Student: Our target is holo-[acyl-carrier-protein] synthase from Halarsenatibacteraceae, and the binder is a nanobody. Numbers simply count along each chain, without an antibody numbering scheme.
Target sequence: MIIGHGVDIVEIARVENILNRFPDRFMSRVFTEEEKKYCRNQVVPAESFSARLAAKEAVYKALSPEIDILYWQEIEVVCFPEQIGIPKLKLRGETENLEKRLGIKNWHLSLSHEREYAAASVIAEGGD
Starting binder: QVQLVESGGGSVQAGGSLRLSCAASGQDLFGMIAGWFRQAPGKEREGVAALDTLYGTTYYADSVKGRFTVSLDNAKNTVYLQMNSLKPEDTALYYCAAHNGSLEAFLRRQRNNYWGQGTQVTVSA

Backbone model:
């Protein structure tokens, strides 16, 4: 059963500008240590950061109106070494508590980016 | 935990200007929604202006559009409300607020906002 759906599109140039002007504030506010580590190792880090930002926003939309507060670092995009190219979502804290209350069992995440934009689509799936 | 302290309120004649300041401590406002509400005697608290500090989008109540401007000084961790062309109906207690979430939640689900103590603005005819 589909419990929620979210889509978000982020302009990469805007994210790149934020990274240039407020690198420490932006990174420490929005991204987990694992996300920063992964994104910094990419050929174009701004694309990977933008995709993660879009993913966090998409999750927030998918949990609306049930979610009141967007805890950026409670929504993590995880890339496992053994599953190259297949990002997953990991929720923590108050966002994870809401996930459980809503009966969400699986998240389906798709990321895409082009030169100008990064996009994320998520589907929250419950059990029977 | 964010602490918000307003200043800059006072009395002014209609047509005048005031600038309200809200200094934040304990947490960086960057990445939050920050803005201003007001409450006139006998009325409900209403959103006046807000800034999404990450995306740069703004909200203004229809009654203040073109006259008020919200802004953030990241270095001072301070949000401002520049109020021009003030009218007697702008008389109210003005509150600074901040929120970790969406602009919509900031405006409509106010219980989760961080709040300042308020600063009085009085506009005489």
């Amino acid at each position: 059963m589909i419990i929620g759906h979210g889509v978000d599109i982020v302009e990469i140039a805007r994210v790149e500008n934020i990274l240039n002007r407020f690198p420490d504030r932006f990174m420490s506010r929005v991204f987990t240590e694992e996300e920063k580590k992964y994104c910094r190792n990419q050929v174009v880090p701004a694309e990977s950061f933008s995709a993660r930002l879009a993913a966090k926003e998409a999750v927030y939309k998918a949990l609306s109106p049930e979610i009141d507060i967007l805890y950026w670092q409670e929504i993590e995009v995880v890339c496992f070494p053994e599953q190259i190219g297949i990002p997953k979502l990991k929720l923590r804290g108050e966002t994870e508590n809401l996930e459980k209350r809503l009966g969400i069992k699986n998240w389906h995440l798709s990321l895409s980016h082009e030169r100008e934009y990064a996009a994320a689509s998520v589907i929250a799936e419950g059990g029977d | 935990q964010v602490q918000l302290v307003e200043s800059g309120g006072g009395s002014v004649q209609a047509g005048g200007s005031l600038r309200l300041s809200c200094a934040a401590s304990g947490q960086d406002l960057f990445g939050m929604i920050a803005g201003w509400f007001r409450q006139a005697p006998g009325k409900e608290r209403e959103g006046v202006a807000a800034l999404d500090t990450l995306y740069g989008t703004t909200y203004y109540a229809d009654s203040v559009k073109g006259r008020f401007t919200v802004s953030l000084d990241n270095a001072k961790n301070t949000v401002y409300l520049q109020m021009n062309s003030l009218k007697p109906e702008d008389t109210a207690l003005y509150y600074c607020a901040a929120h970790n979430g969406s602009l919509e939640a900031f405006l409509r689900r106010q219980r989760n906002n961080y709040w300042g103590q308020g600063t009085q603005v009085t506009v005489s005819a």
How does the starting design sit?

Tutor: In the model, its first loop lies on target helices: F30 nestles among I18, F22, R25 and F26, while D28 forms a salt bridge with R25. In the second loop, L54 meets I18, F26 and W72, and Y55 hydrogen-bonds to E57. The long third loop covers target residues Y60 and P65 to L70, with H99, N100, S102, R109 and N112 making polar contacts. Both the structures and the effects we discuss are computed, with each effect judged from the predicted binding interface; nothing here is measured.

Student: The first candidate combines F30E and A105Q. What is the expected effect on binding?

Tutor: F30E with A105Q is expected to diminish binding, so the reference stays. F30 fills a largely greasy patch, and A105 only grazes Y60 and D68. Neither new side chain is placed confidently. Glutamate could suit nearby R25, but it gives up the aromatic surface that I18, F22 and F26 probably favor. The pair doesn't show which change matters more.

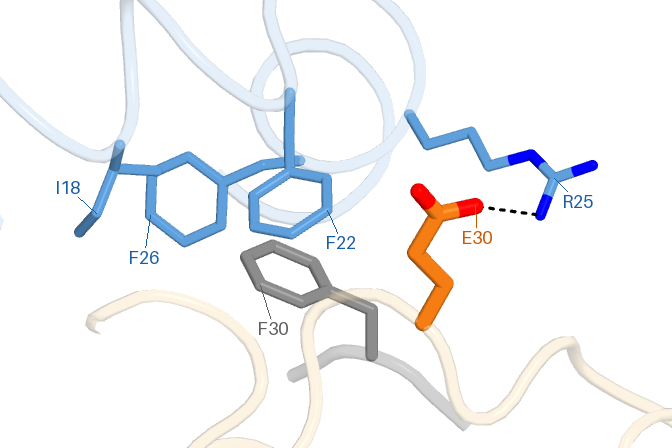
Close-up of F30E near target residues I18, F22, R25 and F26, with the old side chain in gray, the new one in orange and the target's residues in blue. Here and below, any dashes link polar atoms that lie close in one sampled model; the text follows the consensus of the predictions, so the two can differ.

Student: Next, R109N and N112K together. Does this candidate bind more tightly than the reference?

Tutor: No, predicted binding is essentially unchanged with R109N and N112K, and neither is carried forward. R109 starts with a salt bridge to D68 and a hydrogen bond to the backbone of P65; N109 holds no lasting contact. N112 hydrogen-bonds to D68, and K112 still lies against it. Perhaps the lysine's positive charge near D68 offsets the charge lost at 109.

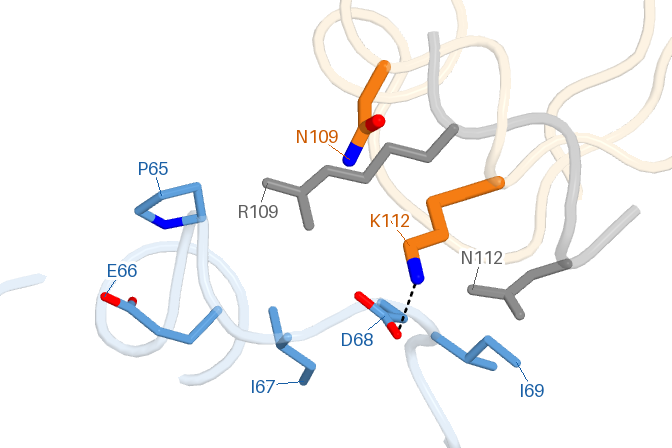
Close-up of R109N and N112K beside target residues P65, E66, I67, D68 and I69.

Student: How does F106K affect the favorability of binding?

Tutor: With F106K it goes down, according to the prediction, and the reference stays. F106 has no lasting contact with the target, and K106 can't be placed with confidence. The contacts therefore don't explain the loss.

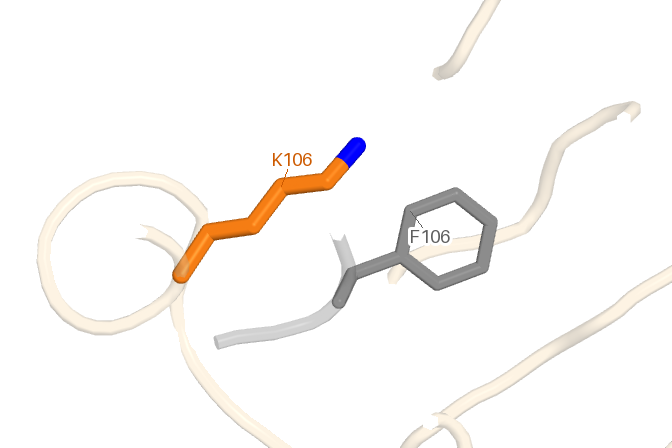
Close-up of F106K, with the variant laid onto the earlier design's pose and no target residue close enough to be drawn.

Student: What would you expect from F30E combined with N100F?

Tutor: Expect weaker binding from F30E with N100F; the reference is kept. F30 has the greasy contacts already described. N100 hydrogen-bonds to R29, touches I69 and pairs backbone to backbone with L70. Both replacements are uncertain in the model. Phenylalanine's side chain can't replace asparagine's hydrogen bond, which may contribute, but the two changes aren't separated.

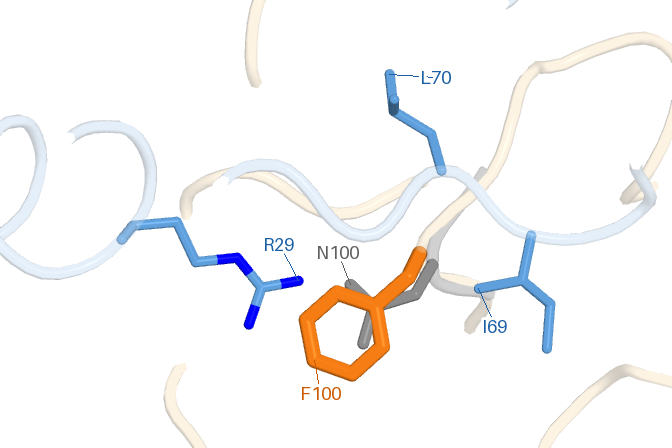
Close-up of N100F, with the variant laid onto the earlier design's pose near target residues R29, I69 and L70.

Student: And F30H with Y55M? What is the expected effect?

Tutor: F30H with Y55M is expected to diminish binding, so neither change is kept. Histidine is more polar than phenylalanine and a poorer match for F30's greasy surroundings. Y55 lies against R14 and E57 and hydrogen-bonds to E57, which methionine's side chain can't do. Neither new side chain has a reliable position, so the blame can't be divided.

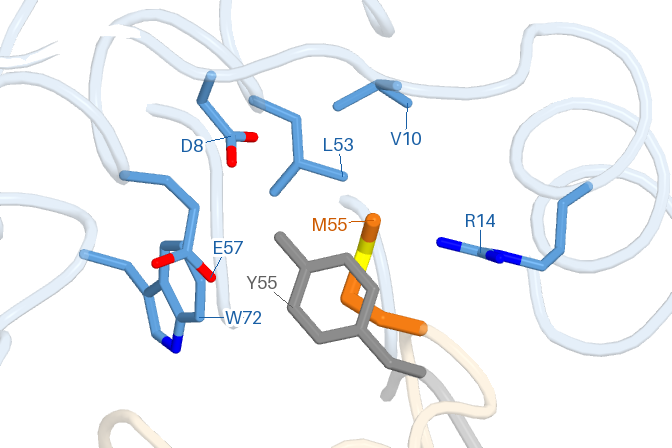
Close-up of Y55M near target residues D8, V10, R14, L53, E57 and W72.

Student: Does a candidate with G101D and N112Q bind more tightly than the reference?

Tutor: No; binding is predicted to be weaker with G101D and N112Q, and the reference stands. G101 sits lightly near Y60, D68 and L70, while N112 hydrogen-bonds to D68. Both new side chains are poorly defined. An aspartate at 101 would bring negative charge towards D68, a plausible cost, though Q112 may share the blame.

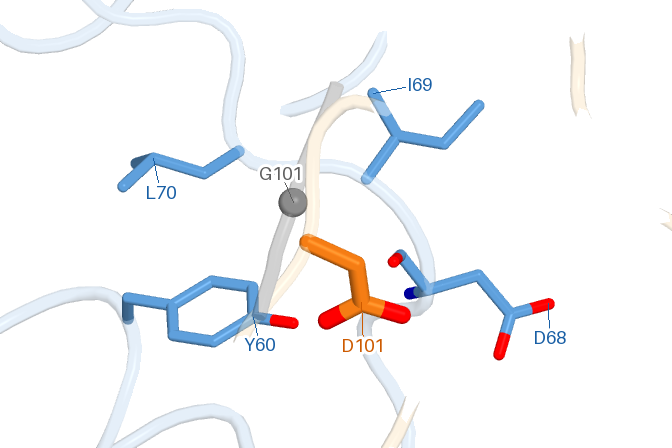
Close-up of G101D, with the variant laid onto the earlier design's pose near target residues Y60, D68, I69 and L70.

Student: Now G31L alone. What happens to the favorability of binding?

Tutor: With G31L it goes up in the prediction, and this candidate becomes the new reference. G31 makes only light contact with R29 and W72, whereas L31 rests against F26. Around it, L54 leaves F26 for E57, and Y55 swaps its contact with R14 for a hydrogen bond to D8. The likely gain is greasy side chain against greasy side chain at F26.

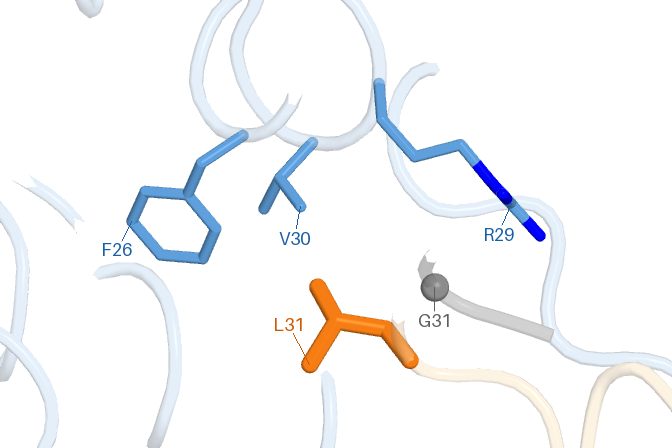
Close-up of G31L near target residues F26, R29 and V30.

Student: What would you expect if F106K were applied to this new reference?

Tutor: Expect much weaker binding with F106K here; L31 stays and K106 is dropped. Again, F106 doesn't touch the target and K106 has no dependable position. The cause may lie within the binder's own loop, but the contacts can't show that.

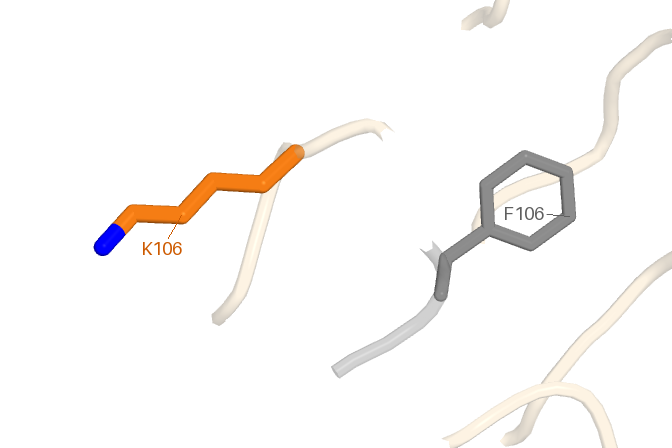
Close-up of F106K on the design carrying L31, with the variant laid onto the earlier design's pose and no target residue close enough to be drawn.

Student: Next, L31G, which restores the original glycine, together with N100R. What is the expected effect?

Tutor: L31G with N100R is expected to diminish binding, so L31 and N100 remain. G31 loses the contact with F26, although L54 returns to F26 and I18. R100 keeps the backbone pairing with L70 and touches I69, but it places positive charge close to the target's R29, where N100 had a hydrogen bond. Repulsion there probably adds to the loss of L31.

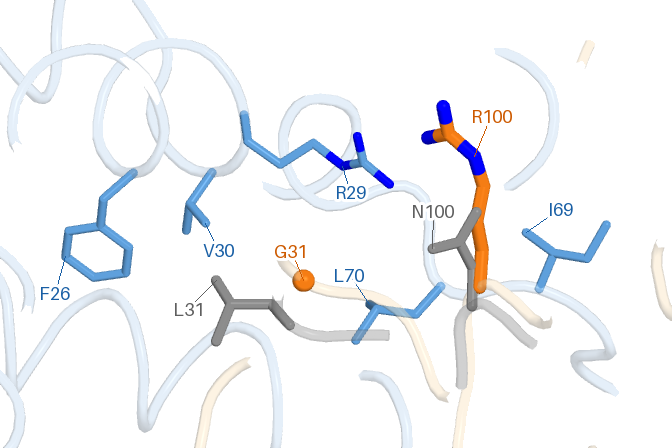
Close-up of N100R and L31G near target residues F26, R29, V30, I69 and L70.

Student: Does the candidate with D28Y and R109K bind more tightly?

Tutor: No; binding is predicted to be far weaker with D28Y and R109K, and the reference is unchanged. D28 forms a salt bridge with R25, and its backbone hydrogen-bonds to R29. R109 forms a salt bridge with D68. Tyrosine removes the negative charge facing R25, a likely cost, while lysine at least keeps its charge. Neither position is resolved well enough to apportion the loss.

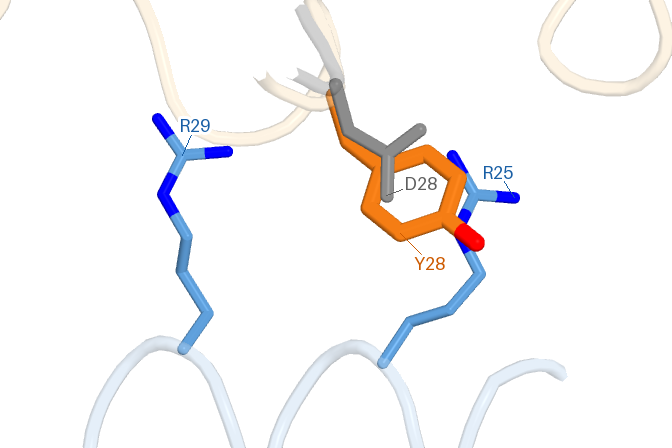
Close-up of D28Y, with the variant laid onto the earlier design's pose near target residues R25 and R29.

Student: How do D28E and N100W together change the favorability of binding?

Tutor: With D28E and N100W it falls sharply in the prediction, so the reference remains. Glutamate keeps the charge of D28 but is longer. Tryptophan is bulky and replaces the side chain that hydrogen-bonds to R29. Bulk at 100 is a reasonable suspect, but the model places neither residue confidently and the pair isn't separated.

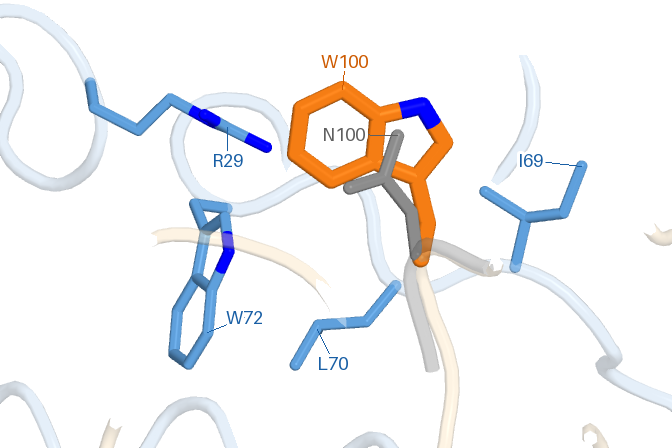
Close-up of N100W, with the variant laid onto the earlier design's pose near target residues R29, I69, L70 and W72.

Student: What would you expect from Y55H with R108F?

Tutor: Expect stronger binding, probably: Y55H with R108F becomes the new reference, and both changes are carried forward. H55 keeps the hydrogen bond to D8 and also lies against E57. Histidine can carry positive charge, which may suit these two acids. Position 108 has no lasting target contact before or after, so any contribution from F108 is unexplained. Nearby, D28 now forms a salt bridge with R29 as well as R25.

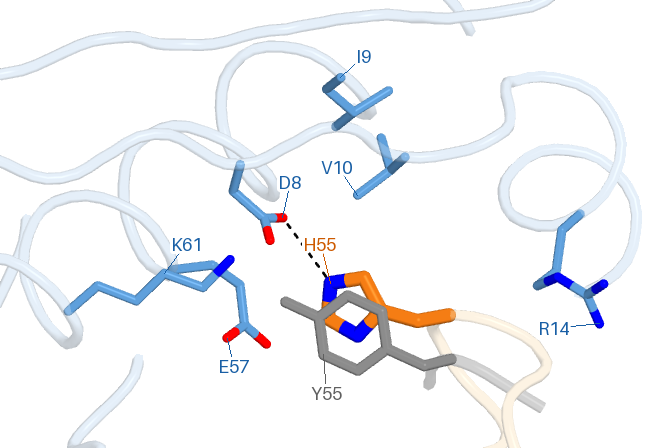
Close-up of Y55H near target residues D8, I9, V10, R14, E57 and K61.

Student: F106K once more, on this reference. What is the expected effect?

Tutor: F106K is expected to diminish binding greatly, so F106 stays. Residue 106 touches nothing on the target either way, yet the modelled pose shifts: F30 loses I18, L54 loses L53, and H55 loses its hydrogen bond to D8. Those losses fit the result, but the contacts don't reveal why this change triggers them.

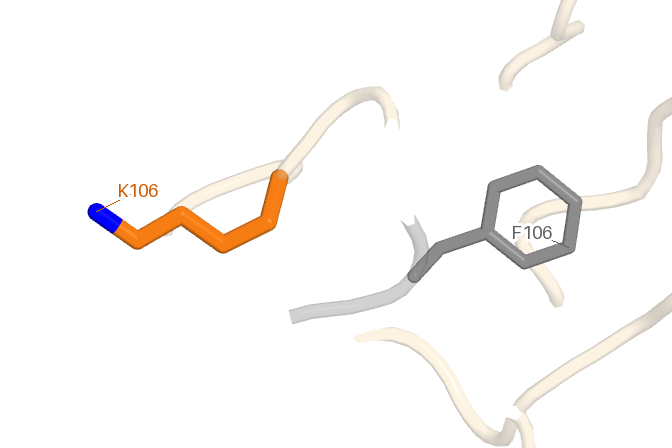
Close-up of F106K on the design carrying H55 and F108, with the old binder laid onto the new pose and no target residue close enough to be drawn.

Student: Does N112I alone give tighter binding?

Tutor: No; N112I is predicted to bind far more weakly, and N112 is retained. N112 hydrogen-bonds to D68 and touches I69, while I112 keeps neither contact. R109 also loses its salt bridge with D68. Isoleucine can't hydrogen-bond through its side chain, so it probably suits the acidic D68 poorly.

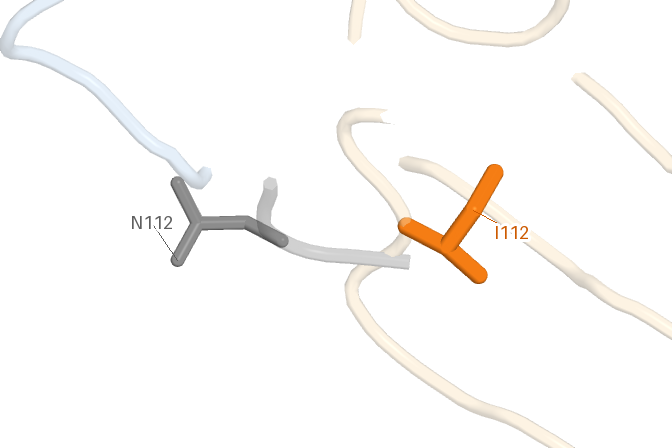
Close-up of N112I, with the old binder laid onto the new pose and no target residue close enough to be drawn.

Student: How does A105E affect the favorability of binding?

Tutor: With A105E it drops steeply in the prediction, and the reference holds. E105 lies only loosely near Y60, S64 and P65. H99 loses its hydrogen bond to the backbone of D68, and R109 loses its salt bridge there, though R111 gains one. Adding negative charge near acidic D68 is a likely problem.

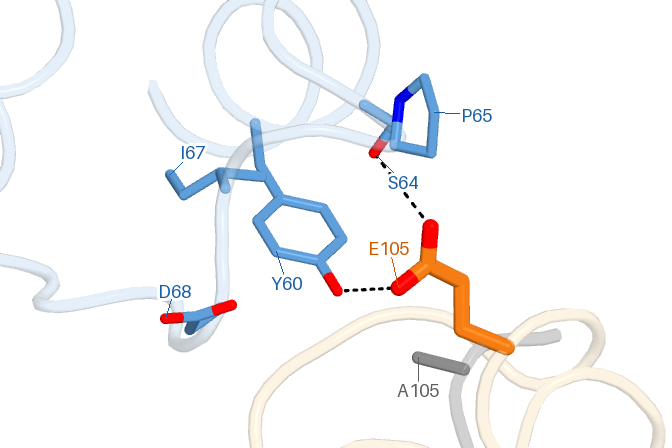
Close-up of A105E near target residues Y60, S64, P65, I67 and D68.

Student: And G101L? What would you expect?

Tutor: Expect much weaker binding from G101L; G101 is kept. L101 actually gains contact with Y60, D68, I69 and L70. Meanwhile H99 loses its hydrogen bond to the backbone of D68, and H55 exchanges its hydrogen bond to D8 for one to E57. The larger side chain may disturb a close fit, so more local contact needn't mean a better interface.

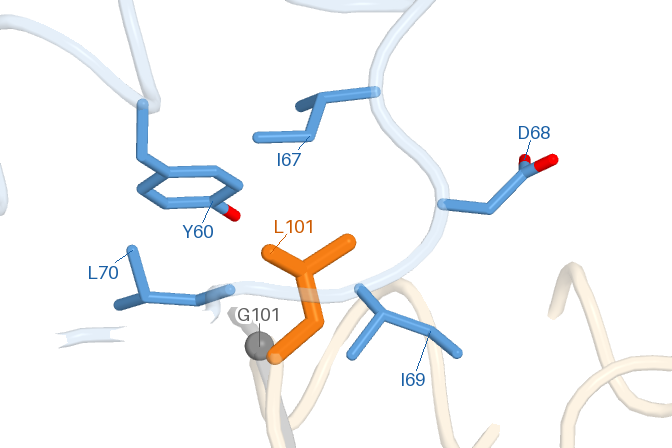
Close-up of G101L near target residues Y60, I67, D68, I69 and L70.

Student: Which design is best overall, then?

Tutor: The one carrying G31L, Y55H and R108F. It is predicted to bind far better than the start, with moderate confidence in its modelled interface.
Final binder: QVQLVESGGGSVQAGGSLRLSCAASGQDLFLMIAGWFRQAPGKEREGVAALDTLHGTTYYADSVKGRFTVSLDNAKNTVYLQMNSLKPEDTALYYCAAHNGSLEAFLFRQRNNYWGQGTQVTVSA

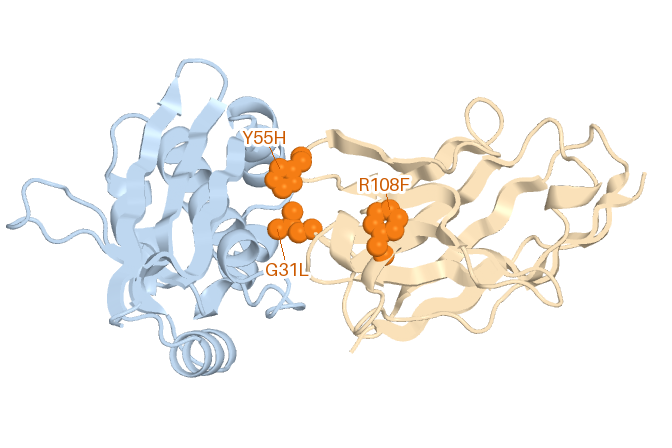
The whole final complex, with the target in pale blue, the binder in pale orange and the side chains that differ from the start as orange spheres.

Student: What does this target want from a binder?

Tutor: The predictions favor greasy side chains over the helical patch: an aromatic at 30 among I18, F22 and F26, and leucine at 31 against F26. Polar replacements at 30 always did worse, though always alongside another change. Keep an acid at 28 facing R25 and R29; aspartate is the best supported choice. At 55, histidine near D8 and E57 looks favorable, with the caveat that it arrived with R108F.

Around D68, the predictions favor polar or positively charged partners. N112 is the safest choice there, since isoleucine alone did far worse, although lysine was tolerated alongside R109N. That same pair suggests R109 isn't strictly essential. Asparagine at 100 suits R29 better than the phenylalanine, arginine or tryptophan tried, though none was tested alone. Keep 101 and 105 small, avoid adding acids near D68, and leave F106 in place: lysine there did worse on every background, even though this residue never touches the target.